Student: Which surface does this nanobody cover on its target, the bAvd-like domain-containing protein from Desulfobacterales?

Tutor: A mostly helical face with a short stretch of loop, where charged and polar side chains surround some hydrophobic ones.

Student: The target sequence is: MAKYEHLPIYKKAFELNVYFETIVRGFSRYHKYSLGTELRTSARDAVQLIIRANNTRDKNPILLELREHLEKIKLTIRLCKEVKAFNNFNSFQVAFNLVSDISRQNEGWLKSLRLKKQ

The starting nanobody is: QVQLVETGGGLVQAGGSLRLSCATSGFLSDIYFAGWYRQAPGKERELVASIFSSGVTNYADSVKGRFTISRDNAKNTISLEMNSLKPDDTAVYYCNILEYSSGDKFNWGQGTQVTVSS

A model of the two together, with the target as the first chain:
């Protein structure tokens, strides 16, 4: 098991990937290959940023990039809700809670790096 | 379609504890996601706790540290242990699941009433 697989933020981001793969199967054909692809691709990118941050000494720029990326995912989730790509409100709630928890953990990681430099 | 039966609700004093249980007709190994939701009169249904087949959990901020979700694959049950209950926790509590193959077609139980008196 790779070292980053024990990180709580990695576990949540990986779960987000599995969740999007699962729920996008239920999207209409119109949304599946547009907003659905966006959700899946962006969740992949989030995991890759976490792995890169774990493997890099200077993590701060990477975690700032992840912050911006997570905001993009939140926007895409909101778009999916607004245009009814999600079949019900529960998909939105689960998705948003996962991304928000990842965001909270990313902010905690950034804070810990700042405190270490002090 | 998996059938869900919630039990364990009731009347309890503030500060008390209850344990909700959701019996499922299907194997939990086929159930990707399980959640506990609550709905107070005049409010939207709110996700309070969730667990994925990986063991990853998530909690609403209002219940963190007080509620614990768990699953028992051998018994085909999903449980919510509620401690330090507050009057604001008064609601009908619903079990919810998502199967791997169903996309975002969630299955719902009938709910169980929890009433917390001051």
């Amino acid at each position: 098991m790779a070292k980053y697989e024990h990180l709580p933020i990695y576990k949540k981001a990986f779960e987000l990937n599995v969740y999007f793969e699962t729920i996008v199967r239920g999207f209409s054909r119109y949304h599946k290959y547009s907003l659905g692809t966006e959700l899946r691709t962006s969740a992949r990118d989030a995991v890759q940023l976490i792995i890169r941050a774990n493997n890099t000494r200077d993590k701060n720029p990477i975690l700032l990039e992840l912050r911006e990326h997570l905001e993009k995912i939140k926007l895409t989730i909101r778009l999916c809700k607004e245009v009814k790509a999600f079949n019900n409100f529960n998909s939105f709630q689960v998705a948003f809670n996962l991304v928000s928890d990842i965001s909270r953990q990313n902010e905690g990681w950034l804070k810990s790096l700042r405190l270490k430099k002090q | 379609q998996v059938q869900l039966v919630e039990t364990g609700g009731g009347l309890v004093q503030a500060g008390g504890s209850l344990r909700l249980s959701c019996a499922t007709s299907g194997f939990l190994s086929d159930i990707y996601f399980a959640g506990w939701y609550r709905q107070a009169p005049g409010k939207e249904r709110e996700l309070v706790a969730s667990i994925f087949s990986s063991g990853v959990t998530n909690y609403a901020d209002s219940v963190k540290g007080r509620f614990t979700i768990s699953r028992d694959n051998a018994k085909n049950t999903i449980s919510l242990e509620m401690n330090s209950l507050k009057p604001d926790d008064t609601a009908v509590y619903y079990c919810n699941i998502l199967e791997y193959s169903s996309g975002d077609k969630f299955n719902w139980g009938q709910g169980t009433q929890v009433t917390v008196s001051s």

How should I read the effect of each mutation?

Tutor: As a prediction, since both the structures and the rankings of their interfaces are computed, not measured. Each variant is made from the current lead, the best design so far, and compared with it. Numbering runs sequentially along each chain, without an antibody scheme.

Student: What does Ser101 to Asp do in the binder's CDR3?

Tutor: The variant ranks better and becomes the current lead. Serine only grazes the target's Arg25, whereas aspartate rests against it and forms a salt bridge. That closer contact plausibly outweighs the loss of a hydrogen bond between Arg25 and the backbone of the binder's Tyr100.

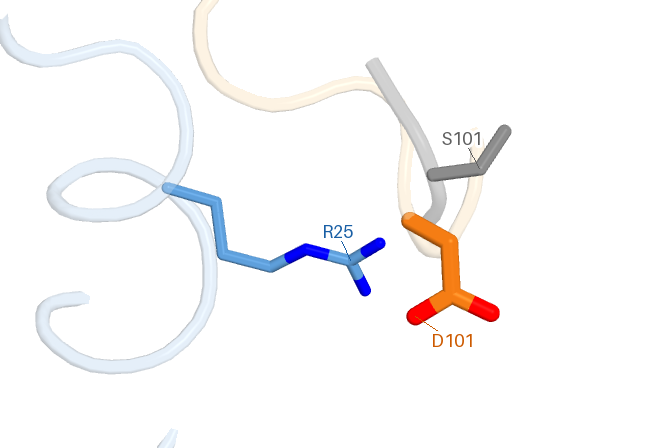
Ser101 to Asp beside Arg25, with the old side chain gray, the new one orange and target residues blue. Each close-up shows one of several predicted models, with close polar atoms joined by dashes; the text counts only contacts that most of the models share.

Student: And Phe52 to His, in CDR2?

Tutor: Computed binding drops sharply, so phenylalanine stays. It lies against the target's Glu15, Val94 and Leu98, while the histidine variant has no reliable placement on the target. A smaller, more polar ring probably suits this partly hydrophobic patch poorly.

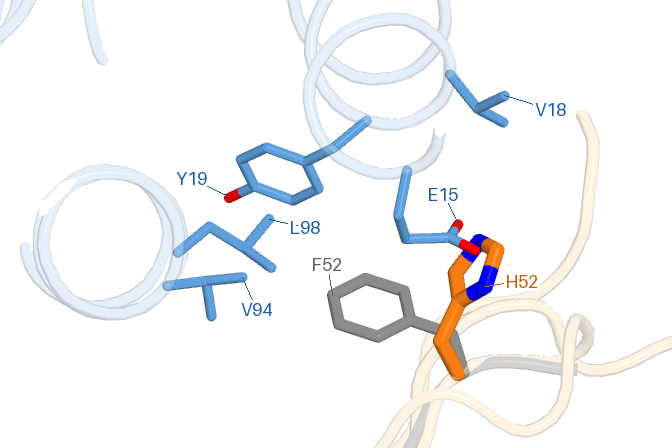
Phe52 to His, overlaid on the earlier pose, with the target's Glu15, Val18, Tyr19, Val94 and Leu98.

Student: What about Ser54 to Thr, in the same loop?

Tutor: It is predicted to bind more weakly and is dropped. Both hydroxyls hydrogen-bond to the target's Glu15. However, the binder's Asn58 loses its bond to the backbone of the target's Asn97, and the binder's Asp101 stops packing against Arg25. The extra methyl may shift the fit.

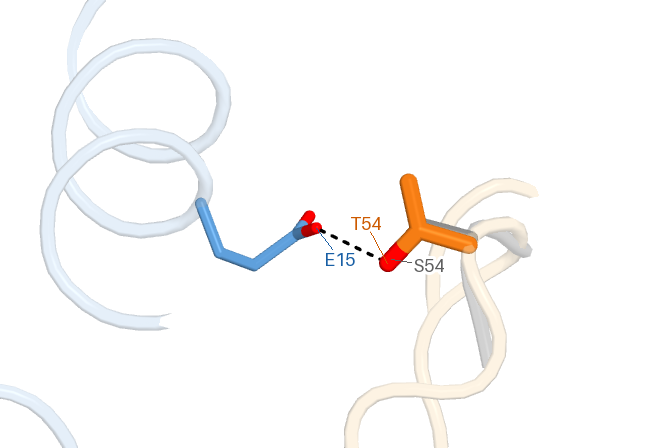
Ser54 to Thr beside the target's Glu15.

Student: How does Phe106 to Ile fare in CDR3?

Tutor: The modelled interaction gets weaker, and the current lead stands. Phenylalanine covers the target's Asn90 and Ser91, but isoleucine reaches only Asn90. The binder's Asp104 gains a hydrogen bond to Ser91, which apparently cannot replace a broad ring.

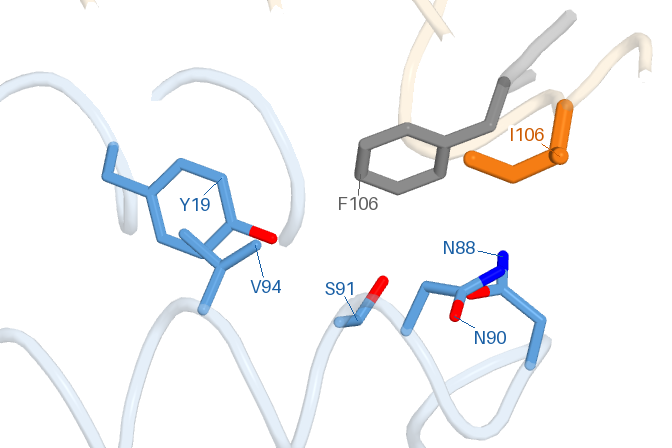
Phe106 to Ile with the target's Tyr19, Asn88, Asn90, Ser91 and Val94.

Student: What happens with Val56 to Glu, in CDR2?

Tutor: It ranks far worse and is discarded. Valine nestles against the target's Lys11, Lys12 and Glu15, and with glutamate the complex cannot be modelled confidently. Although the lysines might attract an acid, Glu15 could repel it, and valine's nonpolar contact with those long side chains would be lost.

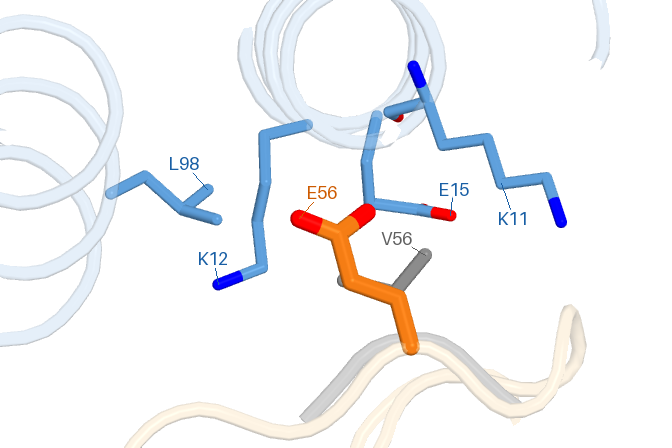
Val56 to Glu, overlaid on the earlier pose, with the target's Lys11, Lys12, Glu15 and Leu98.

Student: And Tyr59 to Gln, further along CDR2?

Tutor: Computed binding is about the same, so the mutation is not kept. Neither residue touches the target consistently, which fits that result. The binder's Asp101 loses its packing against Arg25, with little apparent cost.

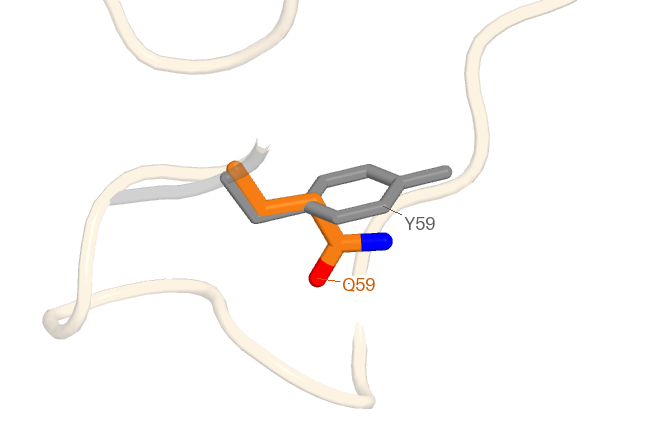
Tyr59 to Gln, with no target residue near enough to draw.

Student: What does Asp104 to His do in CDR3?

Tutor: Predicted binding becomes much weaker, and aspartate remains. It sits against the target's Asn87, hydrogen-bonding to both its side chain and backbone, while its own backbone bonds to the target's Asn88. Histidine leaves the binding arrangement uncertain, perhaps because a bulkier ring cannot reproduce that close polar fit.

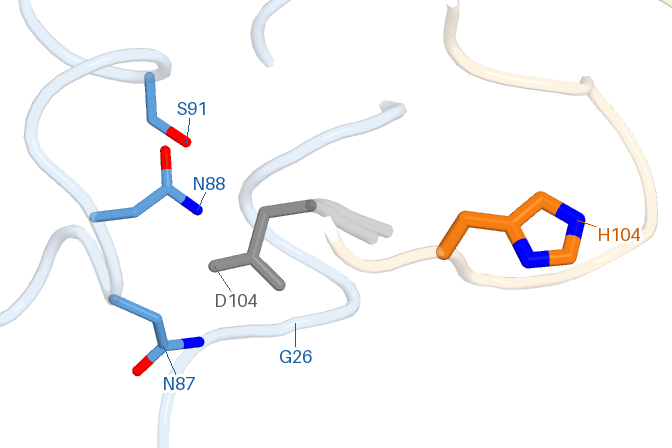
Asp104 to His, overlaid on the earlier pose, with the target's Gly26, Asn87, Asn88 and Ser91.

Student: How about Phe33 to Glu, in CDR1?

Tutor: This variant ranks far worse and is set aside. Phenylalanine makes a hydrophobic contact with the target's Val94, and the glutamate version finds no convincing position. Burying a charge against valine would be costly, a likely explanation.

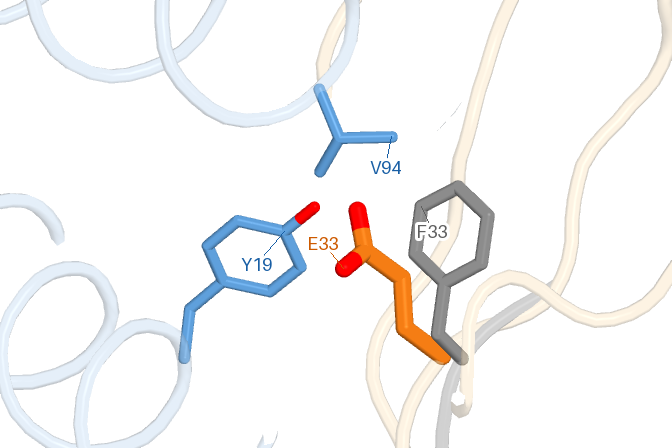
Phe33 to Glu, overlaid on the earlier pose, with the target's Tyr19 and Val94.

Student: What if the binder's Asp101 goes to Tyr?

Tutor: The ranking hardly moves, so aspartate is retained. Tyrosine gives up the salt bridge but still leans on the target's Arg25. Elsewhere, the backbone of the binder's Leu47 bonds to the target's Gln93, and the binder's Phe52 meets the target's Tyr19. Reaching Arg25 may matter more than carrying a charge, or those gains may compensate.

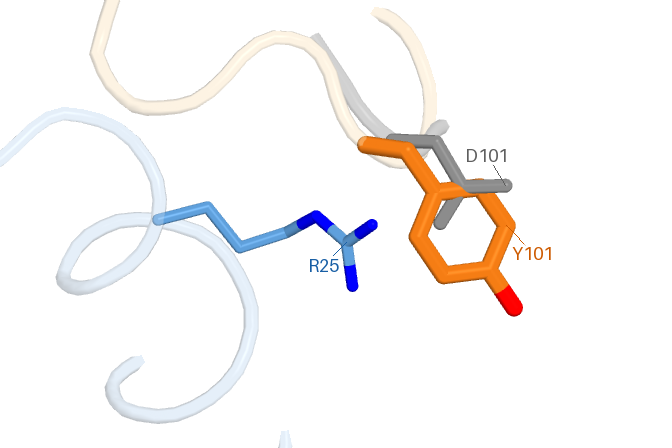
The binder's Asp101 to Tyr beside the target's Arg25.

Student: And Gly103 to Gln, also in CDR3?

Tutor: Computed binding goes down, so glycine stays. It skims the target's Thr22, Ile23, Arg25 and Gly26, whereas glutamine presses against the last two. The binder's Lys64 gains a salt bridge to the target's Asp101, but the binder's own Asp101 loses its packing against Arg25. A side chain here may crowd the loop.

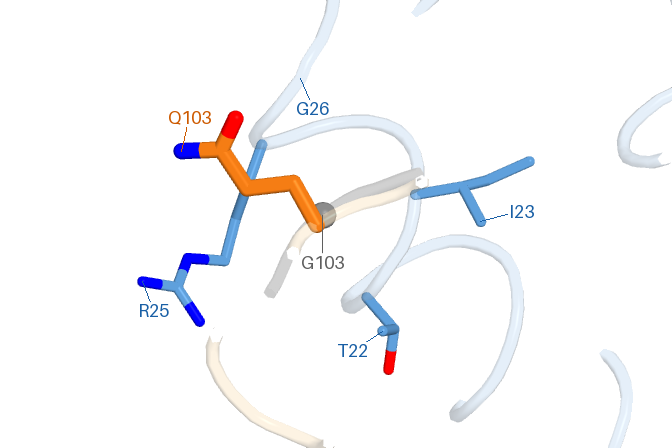
Gly103 to Gln with the target's Thr22, Ile23, Arg25 and Gly26.

Student: What comes of changing the binder's Leu98 to Ile, in CDR3?

Tutor: It ranks worse and is not adopted. Leucine just brushes the target's Thr22 and Ile23, and isoleucine touches Tyr19, Thr22 and Asn90 as lightly. Nearby, the binder's Asp104 loses some contacts with Asn87 and gains hydrogen bonds to Asn88 and Asn90. The binder's Tyr100 regains its backbone bond to Arg25, while its Asp101 stops packing there. This suggests leucine helps shape the loop.

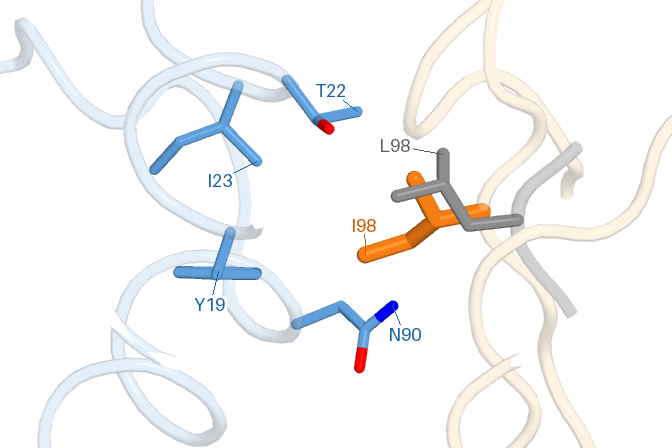
The binder's Leu98 to Ile with the target's Tyr19, Thr22, Ile23 and Asn90.

Student: And the same Leu98 to Val?

Tutor: The modelled interaction gets far weaker, so leucine is kept. No dependable complex emerges with valine. Leucine's faint target contacts don't explain so large an effect, but valine, branched near the backbone like isoleucine and shorter still, may support CDR3 poorly.

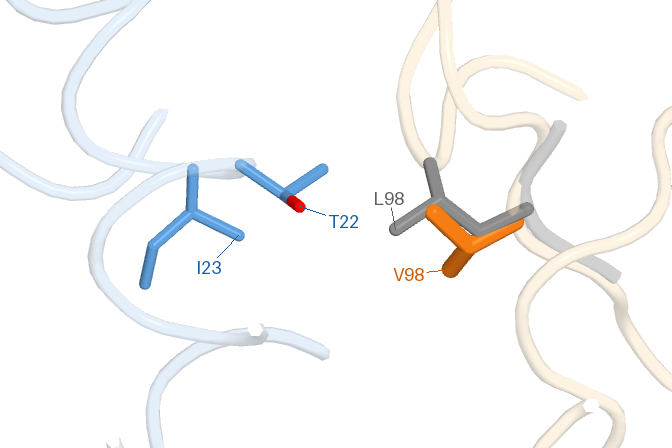
The binder's Leu98 to Val with the target's Thr22 and Ile23.

Student: What about Asn58 to Met, in CDR2?

Tutor: It is predicted to bind more tightly and takes over as the current lead. Asparagine touches the target's Asn97 and hydrogen-bonds to its backbone and to Lys12. Methionine instead lies across the target's Asn97, Leu98 and Asp101. That flexible, nonpolar cover seems worth more than those bonds, even though the binder's Leu47 loses contact with Val94 and its Asp101 no longer packs against Arg25.

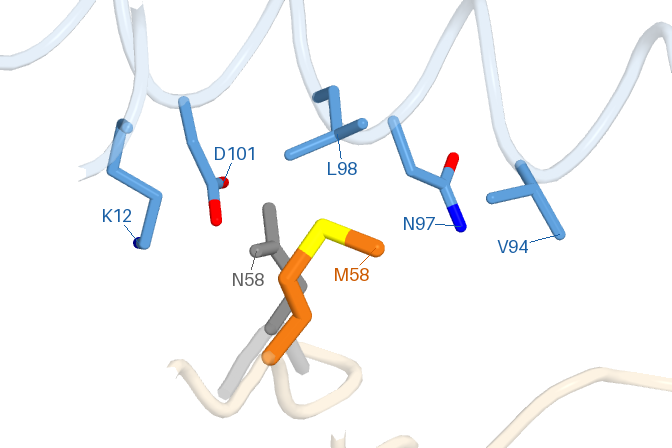
Asn58 to Met with the target's Lys12, Val94, Asn97, Leu98 and Asp101.

Student: How does the binder's Leu98 to Glu turn out?

Tutor: Computed binding falls steeply, and the mutation is rejected. Leucine still only grazes the target's Thr22 and Ile23, yet with glutamate the binder cannot be placed with confidence. That again fits a structural role needing leucine's shape and hydrophobicity.

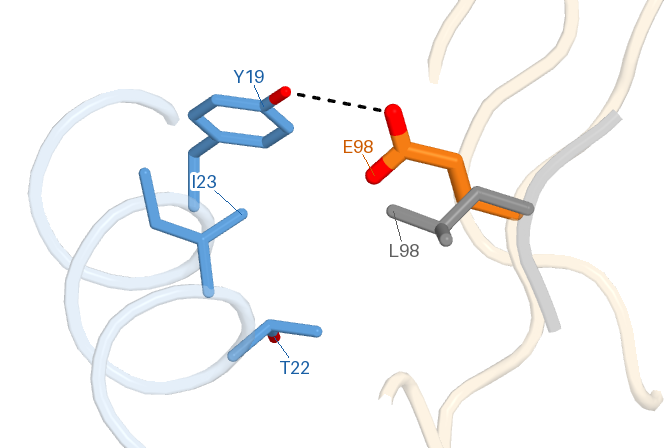
The binder's Leu98 to Glu with the target's Tyr19, Thr22 and Ile23.

Student: What does Phe106 to Trp do in CDR3?

Tutor: The modelled interaction gets stronger, making this the current lead. Phenylalanine here contacts the target's Ile23, Asn90 and Ser91. Tryptophan gives up Ile23 but spans Tyr19, Asn88, Asn90 and Ser91, and hydrogen-bonds to Ser91. A wider ring with a hydrogen-bond donor appears to suit this partly polar patch, although the binder's Asp101 loses its salt bridge to Arg25.

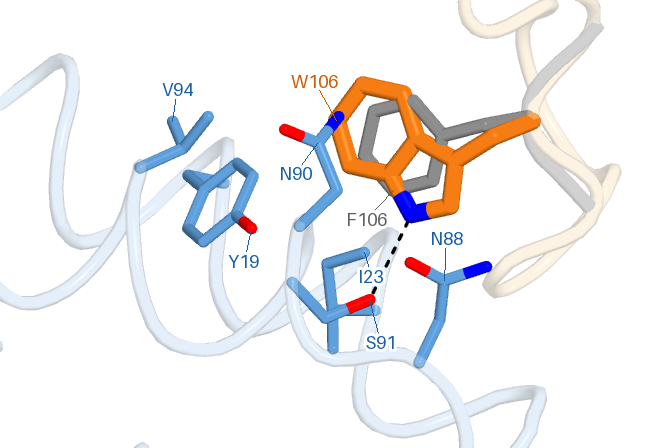
Phe106 to Trp with the target's Tyr19, Ile23, Asn88, Asn90, Ser91 and Val94.

Student: And Phe52 to Val, in CDR2?

Tutor: It ranks far worse, so phenylalanine remains against the target's Glu15 and Leu98. The valine variant yields no trustworthy arrangement. Hydrophobicity alone seems insufficient, and the site probably needs the ring's size too.

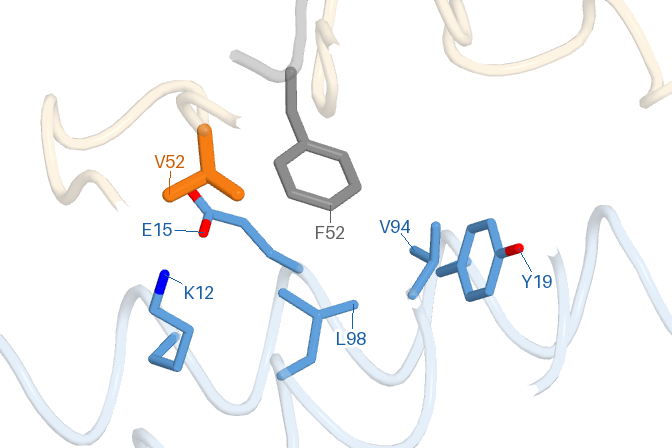
Phe52 to Val with the target's Lys12, Glu15, Tyr19, Val94 and Leu98.

Student: What if Met58 goes back to Asn?

Tutor: Computed binding goes down, and methionine is kept. Asparagine restores a hydrogen bond to the target's Lys12, and the backbone of the binder's Thr57 adds another, but packing against the target's Asn97 and Leu98 disappears. This supports the inference that nonpolar contact matters more here.

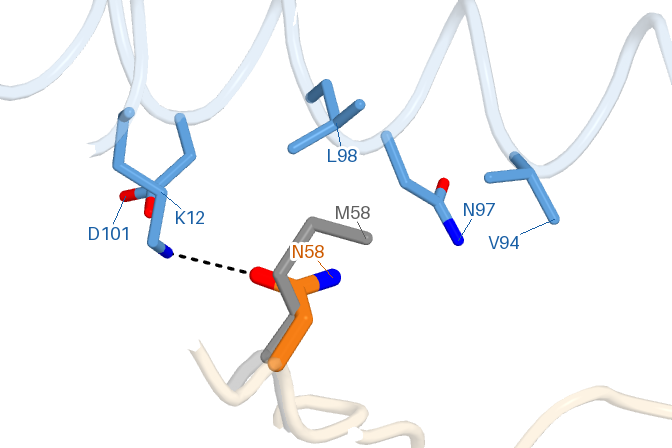
Met58 to Asn with the target's Lys12, Val94, Asn97, Leu98 and Asp101.

Student: And Phe52 to His, now with Met58 and Trp106 present?

Tutor: It is again predicted to bind much more weakly and is dropped. Phenylalanine rests on the target's Glu15 and Leu98, while histidine leaves the binder's placement unresolved. The gains elsewhere don't seem to relax the need for a large nonpolar ring.

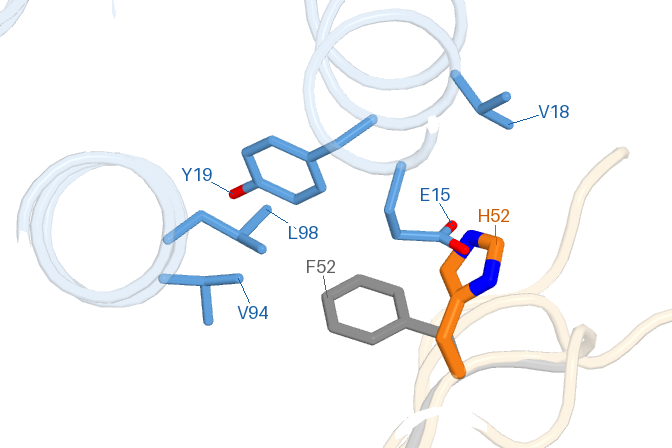
Phe52 to His, overlaid on the pose of the Trp106 design, with the target's Glu15, Val18, Tyr19, Val94 and Leu98.

Student: Which design is best overall?

Tutor: The one carrying Ser101 to Asp, Asn58 to Met and Phe106 to Trp. It ranks far better than the start, with a confidently predicted interface. Its sequence is: QVQLVETGGGLVQAGGSLRLSCATSGFLSDIYFAGWYRQAPGKERELVASIFSSGVTMYADSVKGRFTISRDNAKNTISLEMNSLKPDDTAVYYCNILEYDSGDKWNWGQGTQVTVSS

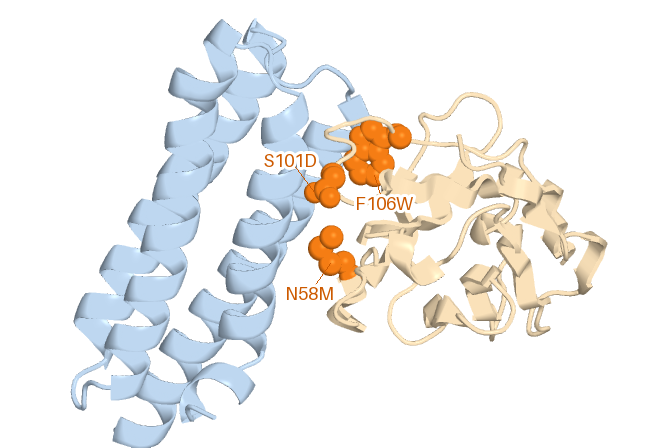
The final complex, with the target pale blue, the binder pale orange and side chains that differ from the start as orange spheres.

Student: So what does this target want from a binder?

Tutor: The predictions favor nonpolar cover of the helices: the binder's Phe33 on the target's Val94, Phe52 on Glu15 and Leu98, Val56 along Lys11, Lys12 and Glu15, and Met58 on Asn97 and Leu98. At binder position 106 they favor tryptophan, broad enough to span Tyr19 and Asn90 while bonding to Ser91.

Compact polar residues complete the fit, with the binder's Ser54 bonding to the target's Glu15 and Asp104 to Asn87. At binder position 101, aspartate ranks above serine and level with tyrosine, though its salt bridge does not persist in the final model. The binder's Tyr32 also contacts the target from Glu15 to Thr22, and Tyr37, Asn96 and Trp108 meet Asn90, but these positions are untested.

Within the binder, the predictions argue against glutamate at 33 or 56, smaller side chains at 52 or 106, and added bulk at 54, 103 or 104. They also favor leaving its Leu98 alone, since a residue that hardly touches the target may still hold a binding loop in shape.